The target was a HEAT repeat domain-containing protein from Methanocella, possibly a single domain of it. The site lay on its C-terminal helices and the adjoining loop residues, and the binder was a nanobody (VHH).

Target sequence: MSDIAGLKDRDPKVRKKAVIAVGDAGGSGAVEELIALLDDPDDDVRLEAVVALGKIGDPRAVEPLIKKLKSYDYFYVRKKAGYTLYTFLKQERLDEGLRQKIRANWRSWYLT

Starting nanobody: QVQLQESGGGLVQAGGSLRLSCAASGSSITLDLMGWYRQAPGKQRELLASIFEFGFINYADSVKDRFTISRDNAKNTVYLQINSLKPEDTAVYYCNSKLLRGPDSSIEYWGQGTQVTVSS

Every structure and outcome here was computed, and none was measured. Residues are numbered sequentially along each chain, without an antibody numbering scheme.

In the starting model, binder D32 and E53 formed salt bridges with target K90. The CDR2 phenylalanines F52, F54 and F56 covered a patch around target Y86, L89 and W106. In CDR3, L100 lay against target Y86 and L111, P103 against target K80 and Y83, and D104 paired with target K79. Each mutant was made from the best design so far, called the baseline.

## Mutant 1: position 57

Predicted affinity fell with I57->Y in CDR2, so the starting design remained the baseline. Neither isoleucine nor tyrosine made a lasting contact with the target, which left the result unexplained.

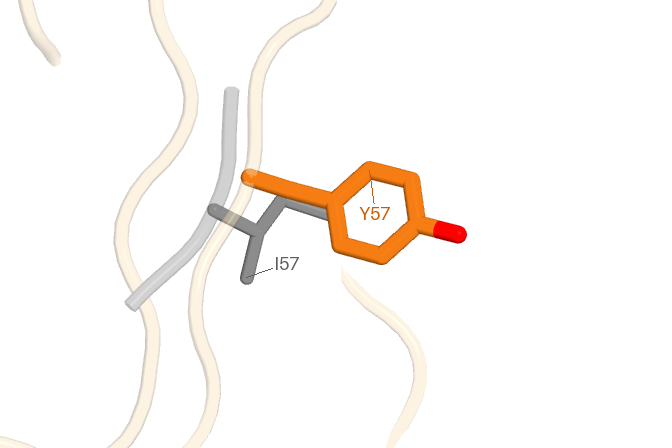
I57->Y, with the old side chain gray and the new one orange; target residues, blue in the other close-ups, are too distant to appear. Dashes in these pictures mark polar contacts in a single prediction; some don't hold up in repeat predictions, and the text doesn't count them.

## Mutant 2: positions 52, 100 and 103

F52->V/L100->I/P103->V came out ahead in the prediction and became the baseline. The nanobody shifted on the target, and CDR3 residue 103 moved from target K80 and Y83 to V51, G54, K55 and T87. Binder I100 lay against target Y83 and Y86, with a backbone hydrogen bond to K90, while the smaller V52 in CDR2 kept only target W106 and S108.

Binder L33 and K98 now reached target L111, and the backbone of binder G102 bonded to target Y83, although binder E53 lost its salt bridge. Removing a bulky ring and a rigid proline may have let the loops settle differently, but this mutant could not separate the three replacements.

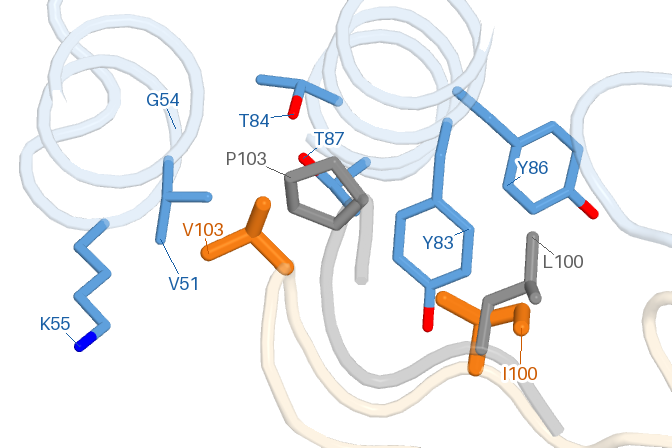
P103->V and L100->I near target V51, G54, K55, Y83, Y86 and T87, with the old binder superposed on the new pose.

## Mutant 3: positions 33, 52 and 103

The calculation strongly disfavored L33->V/V52->R/V103->E, and it was dropped. No reliable binding geometry emerged. In the baseline, L33 of CDR1 had touched target L111 and T112, and the two valines had rested by target W106 and V51, respectively. Long charged side chains probably suited those largely nonpolar spots poorly, though shortening L33 may also have mattered.

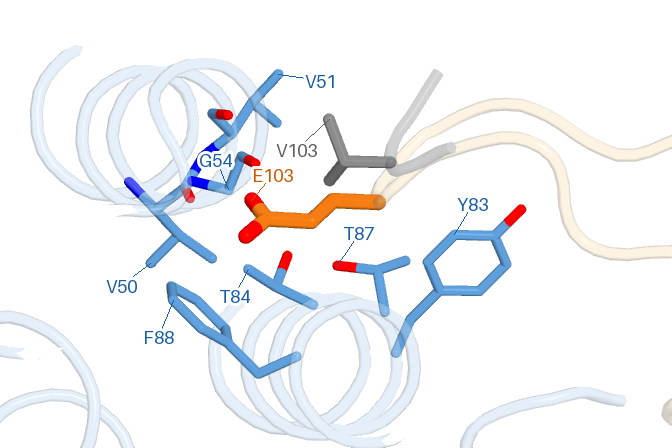
V103->E, overlaid on the earlier pose, among target V51, G54, Y83, T84 and T87.

## Mutant 4: position 56

F56->Q was predicted to improve binding and was carried forward. The CDR2 phenylalanine had leaned on target W106. Glutamine instead lay along target R107 and hydrogen-bonded to both the backbone and the side chain of S108. Binder V52 lost touch with that serine, but this edge of the site appeared to reward an amide able to satisfy exposed polar groups.

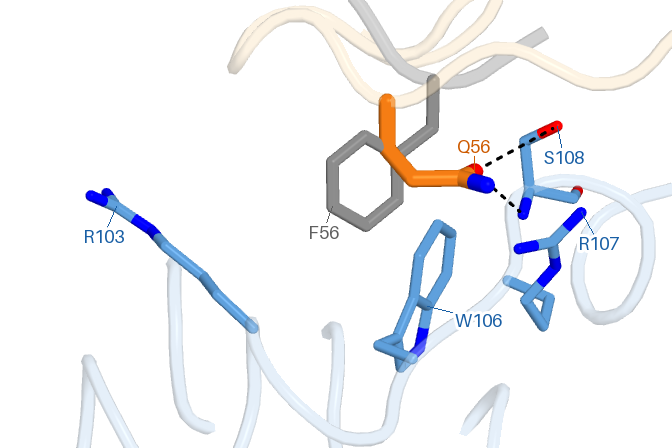
F56->Q beside target R103, W106, R107 and S108.

## Mutant 5: positions 102, 103 and 106

With G102->S/V103->P/S106->A, all in CDR3, predicted affinity fell sharply and the baseline stood. The mutant could not be placed on the target with confidence. Previously, binder G102 had bonded through its backbone to target Y83, binder V103 had covered target V51, G54 and T87, and binder S106 had only grazed target Y83. Losing a glycine beside a new proline may have put that loop shape out of reach.

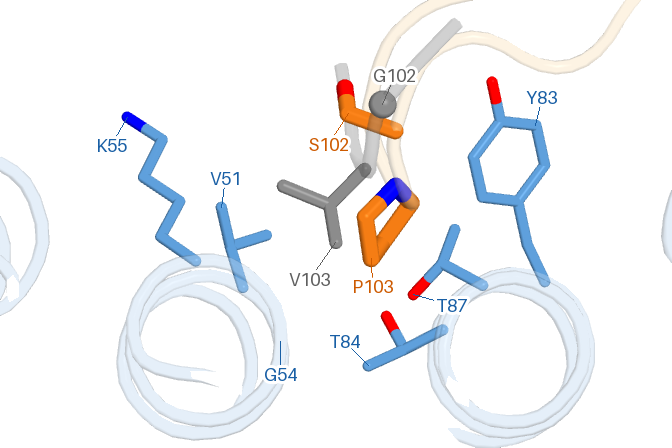
V103->P and G102->S, overlaid on the earlier pose, near target V51, G54, Y83 and T87.

## Mutant 6: position 58

N58->H left predicted affinity about the same and was not kept. Both residues at this CDR2 position touched target W109, and histidine added a hydrogen bond from its backbone to target S108. The extra bond brought no evident gain, perhaps because it merely replaced one to water.

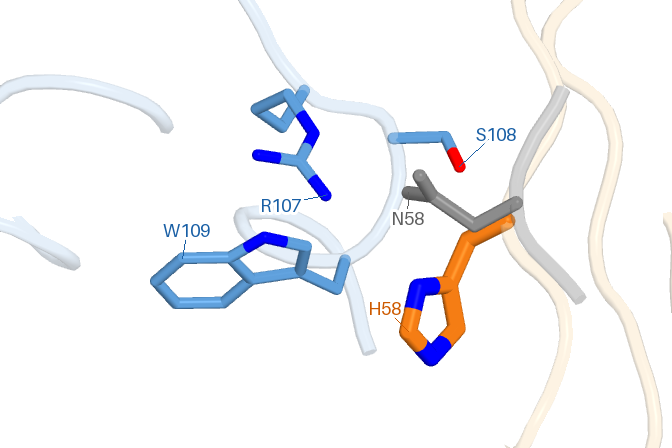
N58->H next to target R107, S108 and W109.

## Mutant 7: position 100

The reversion I100->L came out behind in the prediction, so isoleucine stayed. Either isomer touched target Y83, Y86 and L111 and kept the backbone hydrogen bond to K90. Farther away, binder Q56 lost its bond to the side chain of target S108, while binder V52 regained contact there. Isoleucine's branching near the backbone may have held CDR3 in a better shape, but the local contacts did not show why.

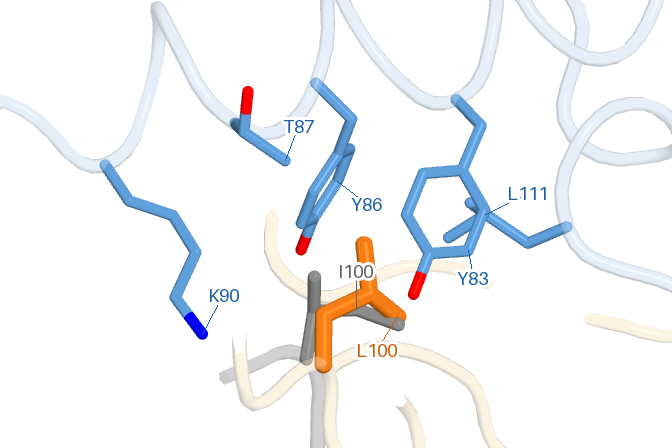
I100->L among target Y83, Y86, T87, K90 and L111.

## Mutant 8: positions 53, 56 and 103

E53->W/Q56->Y/V103->Q was predicted to impair binding and was set aside. Each new residue found a hydrogen bond: W53 to target Y86, which glutamate had only brushed, Y56 to the backbone of target R103, and Q103 to target T84. However, the bonds from binder Q56 and S50 to target S108 disappeared, as did the salt bridge from binder D104 to target K55. Those losses may have outweighed the gains.

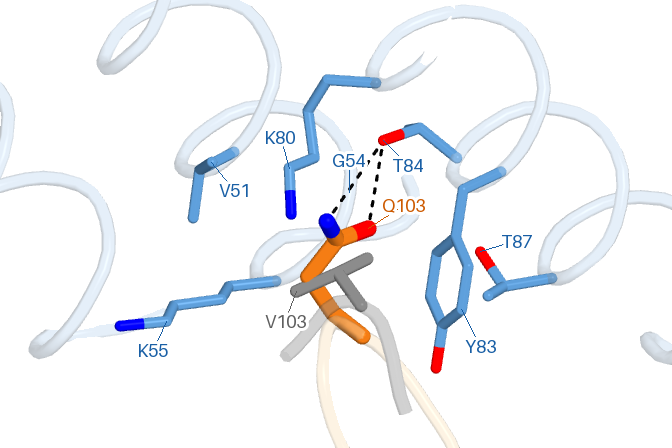
V103->Q with target V51, G54, K55, T84 and T87.

## Mutant 9: positions 34, 50 and 104

Predicted affinity rose with M34->R/S50->N/D104->E, which became the baseline. In CDR3, E104 kept the salt bridge to target K55 and also nestled against K55 and V51, plausibly because of its extra methylene. Binder N50 bonded to target S108 as serine had, and CDR1 residue 34 had no steady contact before or after.

Binder Q56 also rearranged, giving up target R107 and the S108 side chain for a bond to the W106 backbone. Glutamate offered the most visible explanation, but no replacement in this set was tested alone.

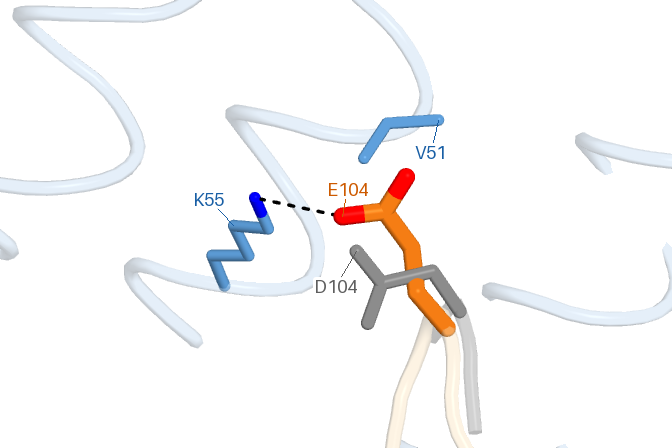
D104->E beside target V51 and K55.

## Mutant 10: positions 32, 98 and 106

D32->I/K98->L/S106->K finished far behind in the prediction and was discarded, with no dependable model of the complex. In CDR1, D32 had hydrogen-bonded to target Y86 and paired with K90, while in CDR3, K98 had bonded to the backbone of target L111. Hydrocarbon side chains cannot make those bonds, which seemed a likelier cause than the change at the peripheral binder S106.

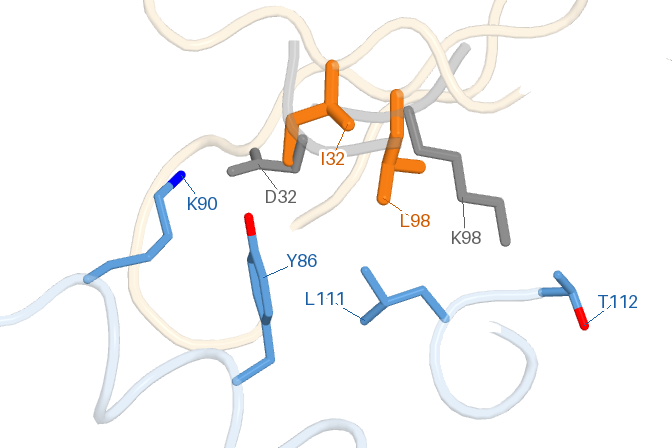
D32->I and K98->L, overlaid on the earlier pose, near target Y86, K90, L111 and T112.

## Mutant 11: positions 99, 100 and 106

L99->N/I100->L/S106->Y was heavily disfavored by the calculation, leaving the baseline in place. Binder residues 99 and 106 still only skimmed target K90 and Y83, and residue 100 kept its partners. Binder E104 fitted less closely against target K55. Leucine at 100 probably contributed, given mutant 7, but the contacts did not account for so large a drop.

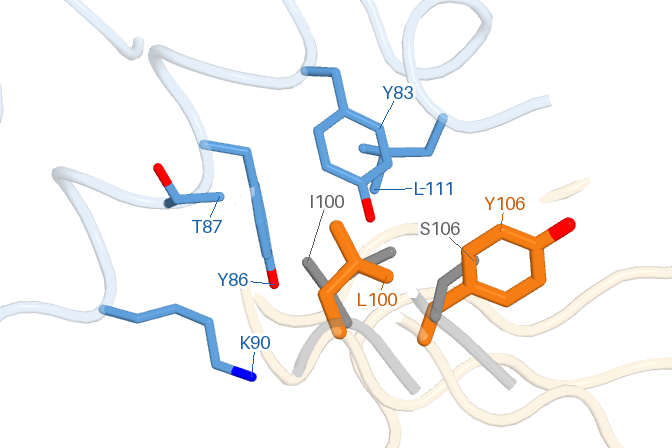
I100->L and S106->Y near target Y83, Y86, K90 and L111.

## Mutant 12: positions 50, 54 and 58

For the CDR2 set N50->F/F54->Y/N58->S, predicted affinity fell, and none of it was retained. F50 traded the hydrogen bond to target S108 for contact with T112, while binder S58 picked up target S108 and W109. Binder Y54 had the same neighbors as phenylalanine. In CDR3, V103 lost target K55 and the S105 backbone lost target Y83, suggesting that changes in one loop disturbed the other.

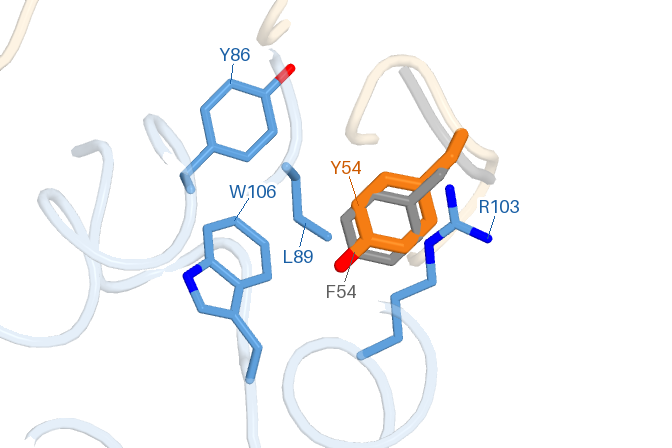
F54->Y among target Y86, L89, R103 and W106.

## Mutant 13: positions 32, 58 and 102

D32->E/N58->P/G102->A was predicted to impair binding severely and was dropped. Binder E32 preserved the salt bridge to target K90 but lost the hydrogen bond to Y86, while binder A102 kept its backbone bond to target Y83. Binder P58 touched target W109, but binder N50 and Q56 lost their hydrogen bonds. Proline may have distorted CDR2, and the longer acid may have fitted less well.

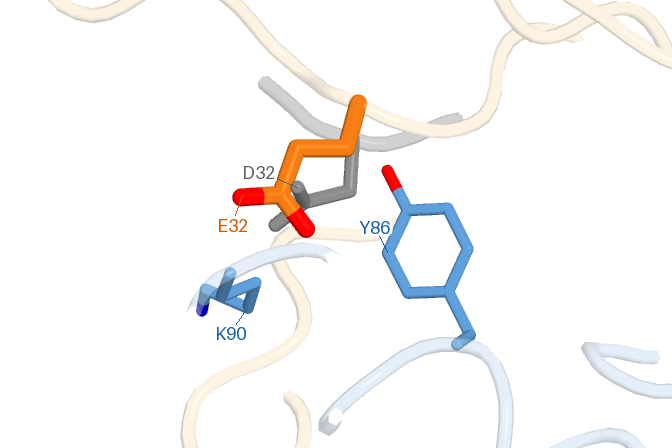
D32->E beside target Y86 and K90.

## Mutant 14: positions 54, 98 and 100

After F54->Q/K98->N/I100->L, predicted affinity fell steeply, so the baseline held. The mutant's position on the target was too uncertain to assign contacts. Binder F54 had sat among target Y86, L89, R103 and W106, where glutamine would offer much less nonpolar surface. Asparagine at 98 may also have been too short to reach target L111, on top of the already disfavored leucine at 100.

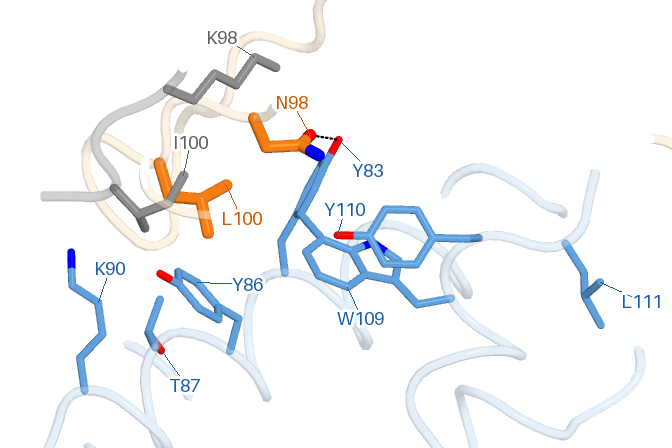
I100->L and K98->N near target Y83, Y86, K90 and L111.

## Mutant 15: positions 33, 56 and 103

The prediction put L33->V/Q56->F/V103->P far behind, and it was not adopted. Binder V33 still touched target L111. Binder F56 gave up the hydrogen bonds to the target backbone and occupied target R103 and W106, which binder F54 lost. Binder P103 gained a backbone bond to target K80 but left V51 and T87. Binder E104 also ended up near target E48, a probably repulsive pairing.

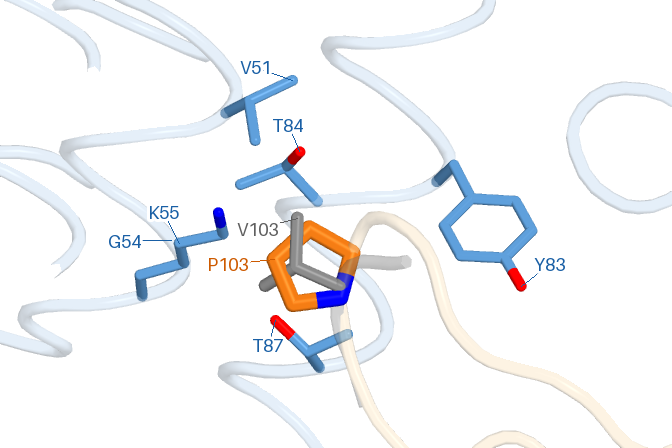
V103->P among target V51, G54, K55, Y83 and T87.

## Mutant 16: position 52

The single reversion V52->F was strongly disfavored by the calculation, and valine stayed. The ring kept target W106 and S108 and exchanged Y86 for L111. Around it, binder N50 lost its bond to target S108, binder Q56 its bond to target W106, and binder V103 its contact with target K55. The larger side chain seemed to keep the rest of the interface from seating closely.

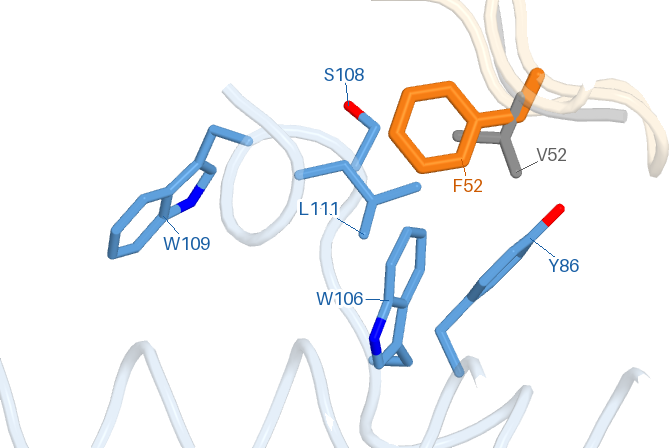
V52->F near target Y86, W106, S108, W109 and L111.

## Mutant 17: positions 54, 99 and 103

F54->I/L99->R/V103->I brought a large fall in predicted affinity and was discarded. Binder I54 retained target Y86 and W106 but no longer reached L89 or R103. Binder R99 lost leucine's faint contact with target K90, and binder I103 added target T84. Poorer coverage by residue 54 was a plausible cause, though it was not isolated.

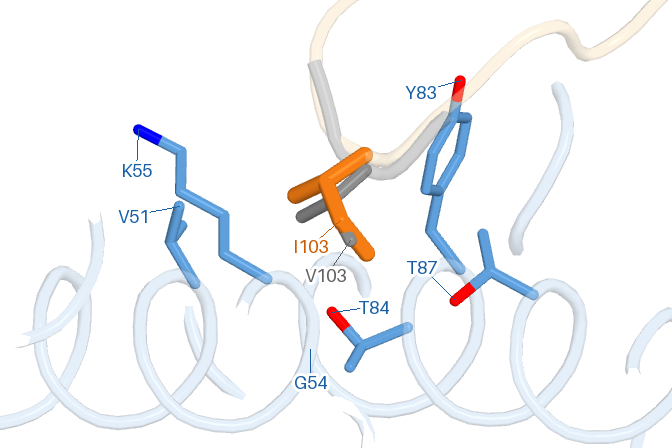
V103->I with target V51, G54, K55, T84 and T87.

## Mutant 18: position 56

Q56->F came out behind in the prediction, so glutamine remained. Phenylalanine replaced the hydrogen bonds to the backbone of target W106 and S108 with packing against R103 and W106. Binder F54 lost target W106, suggesting that the two rings competed for it. The drop was milder than in mutant 15, implying that the replacements at 33 or 103 had added to the cost there.

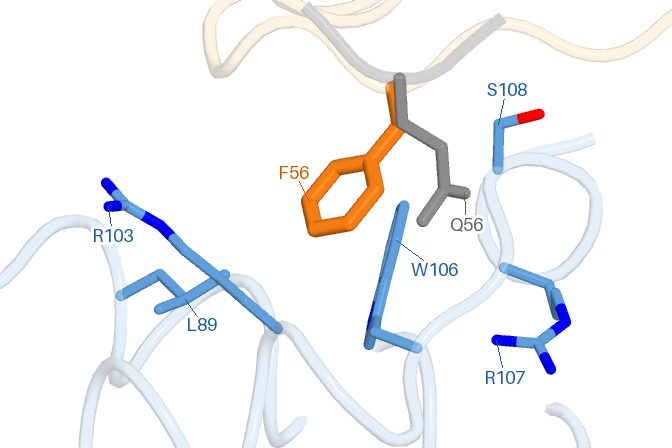
Q56->F beside target L89, R103, W106, R107 and S108.

## The resulting design

The best design overall was mutant 9, which came out far ahead of the start in the prediction. It carried M34->R/S50->N/F52->V/F56->Q/L100->I/P103->V/D104->E.

Final nanobody: QVQLQESGGGLVQAGGSLRLSCAASGSSITLDLRGWYRQAPGKQRELLANIVEFGQINYADSVKDRFTISRDNAKNTVYLQINSLKPEDTAVYYCNSKLIRGVESSIEYWGQGTQVTVSS

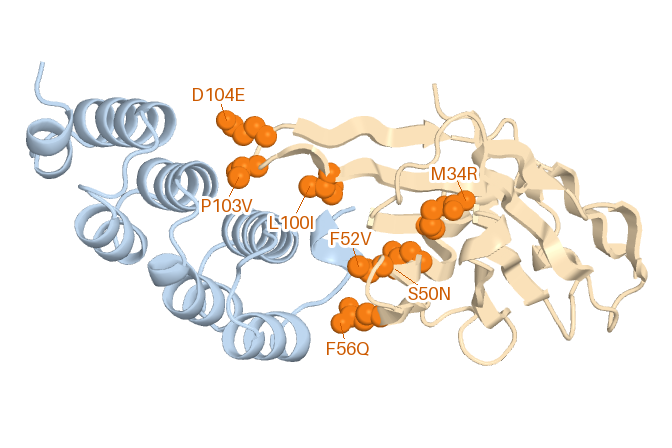
The whole final complex, with the target pale blue, the binder pale orange and side chains that differ from the start as orange spheres.

The predictions favored a closely fitted nonpolar center: a small valine at binder 52 by target Y86 and W106, phenylalanine at binder 54 reaching target L89, isoleucine at binder 100 against target Y83, Y86 and L111, and valine at binder 103 over target V51, G54 and T87.

Around that center they favored matched polar groups. Binder D32 served target Y86 and K90, binder E104 paired with target K55, and binder K98 bonded to the backbone of target L111. The amides of binder N50 and Q56 engaged target W106 to S108, while the CDR3 backbone at G102 and S105 held target Y83. Single replacements supported binder V52, Q56 and I100, whereas the other preferences rested on contacts and combined changes.

The clearest things to avoid in the binder were phenylalanine at 52 or 56, leucine at 100 and tyrosine at 57. More tentatively, the predictions also argued against charge in the nonpolar center, proline at 58 or 103, loss of the ring at 54, and hydrophobic residues in place of D32 and K98.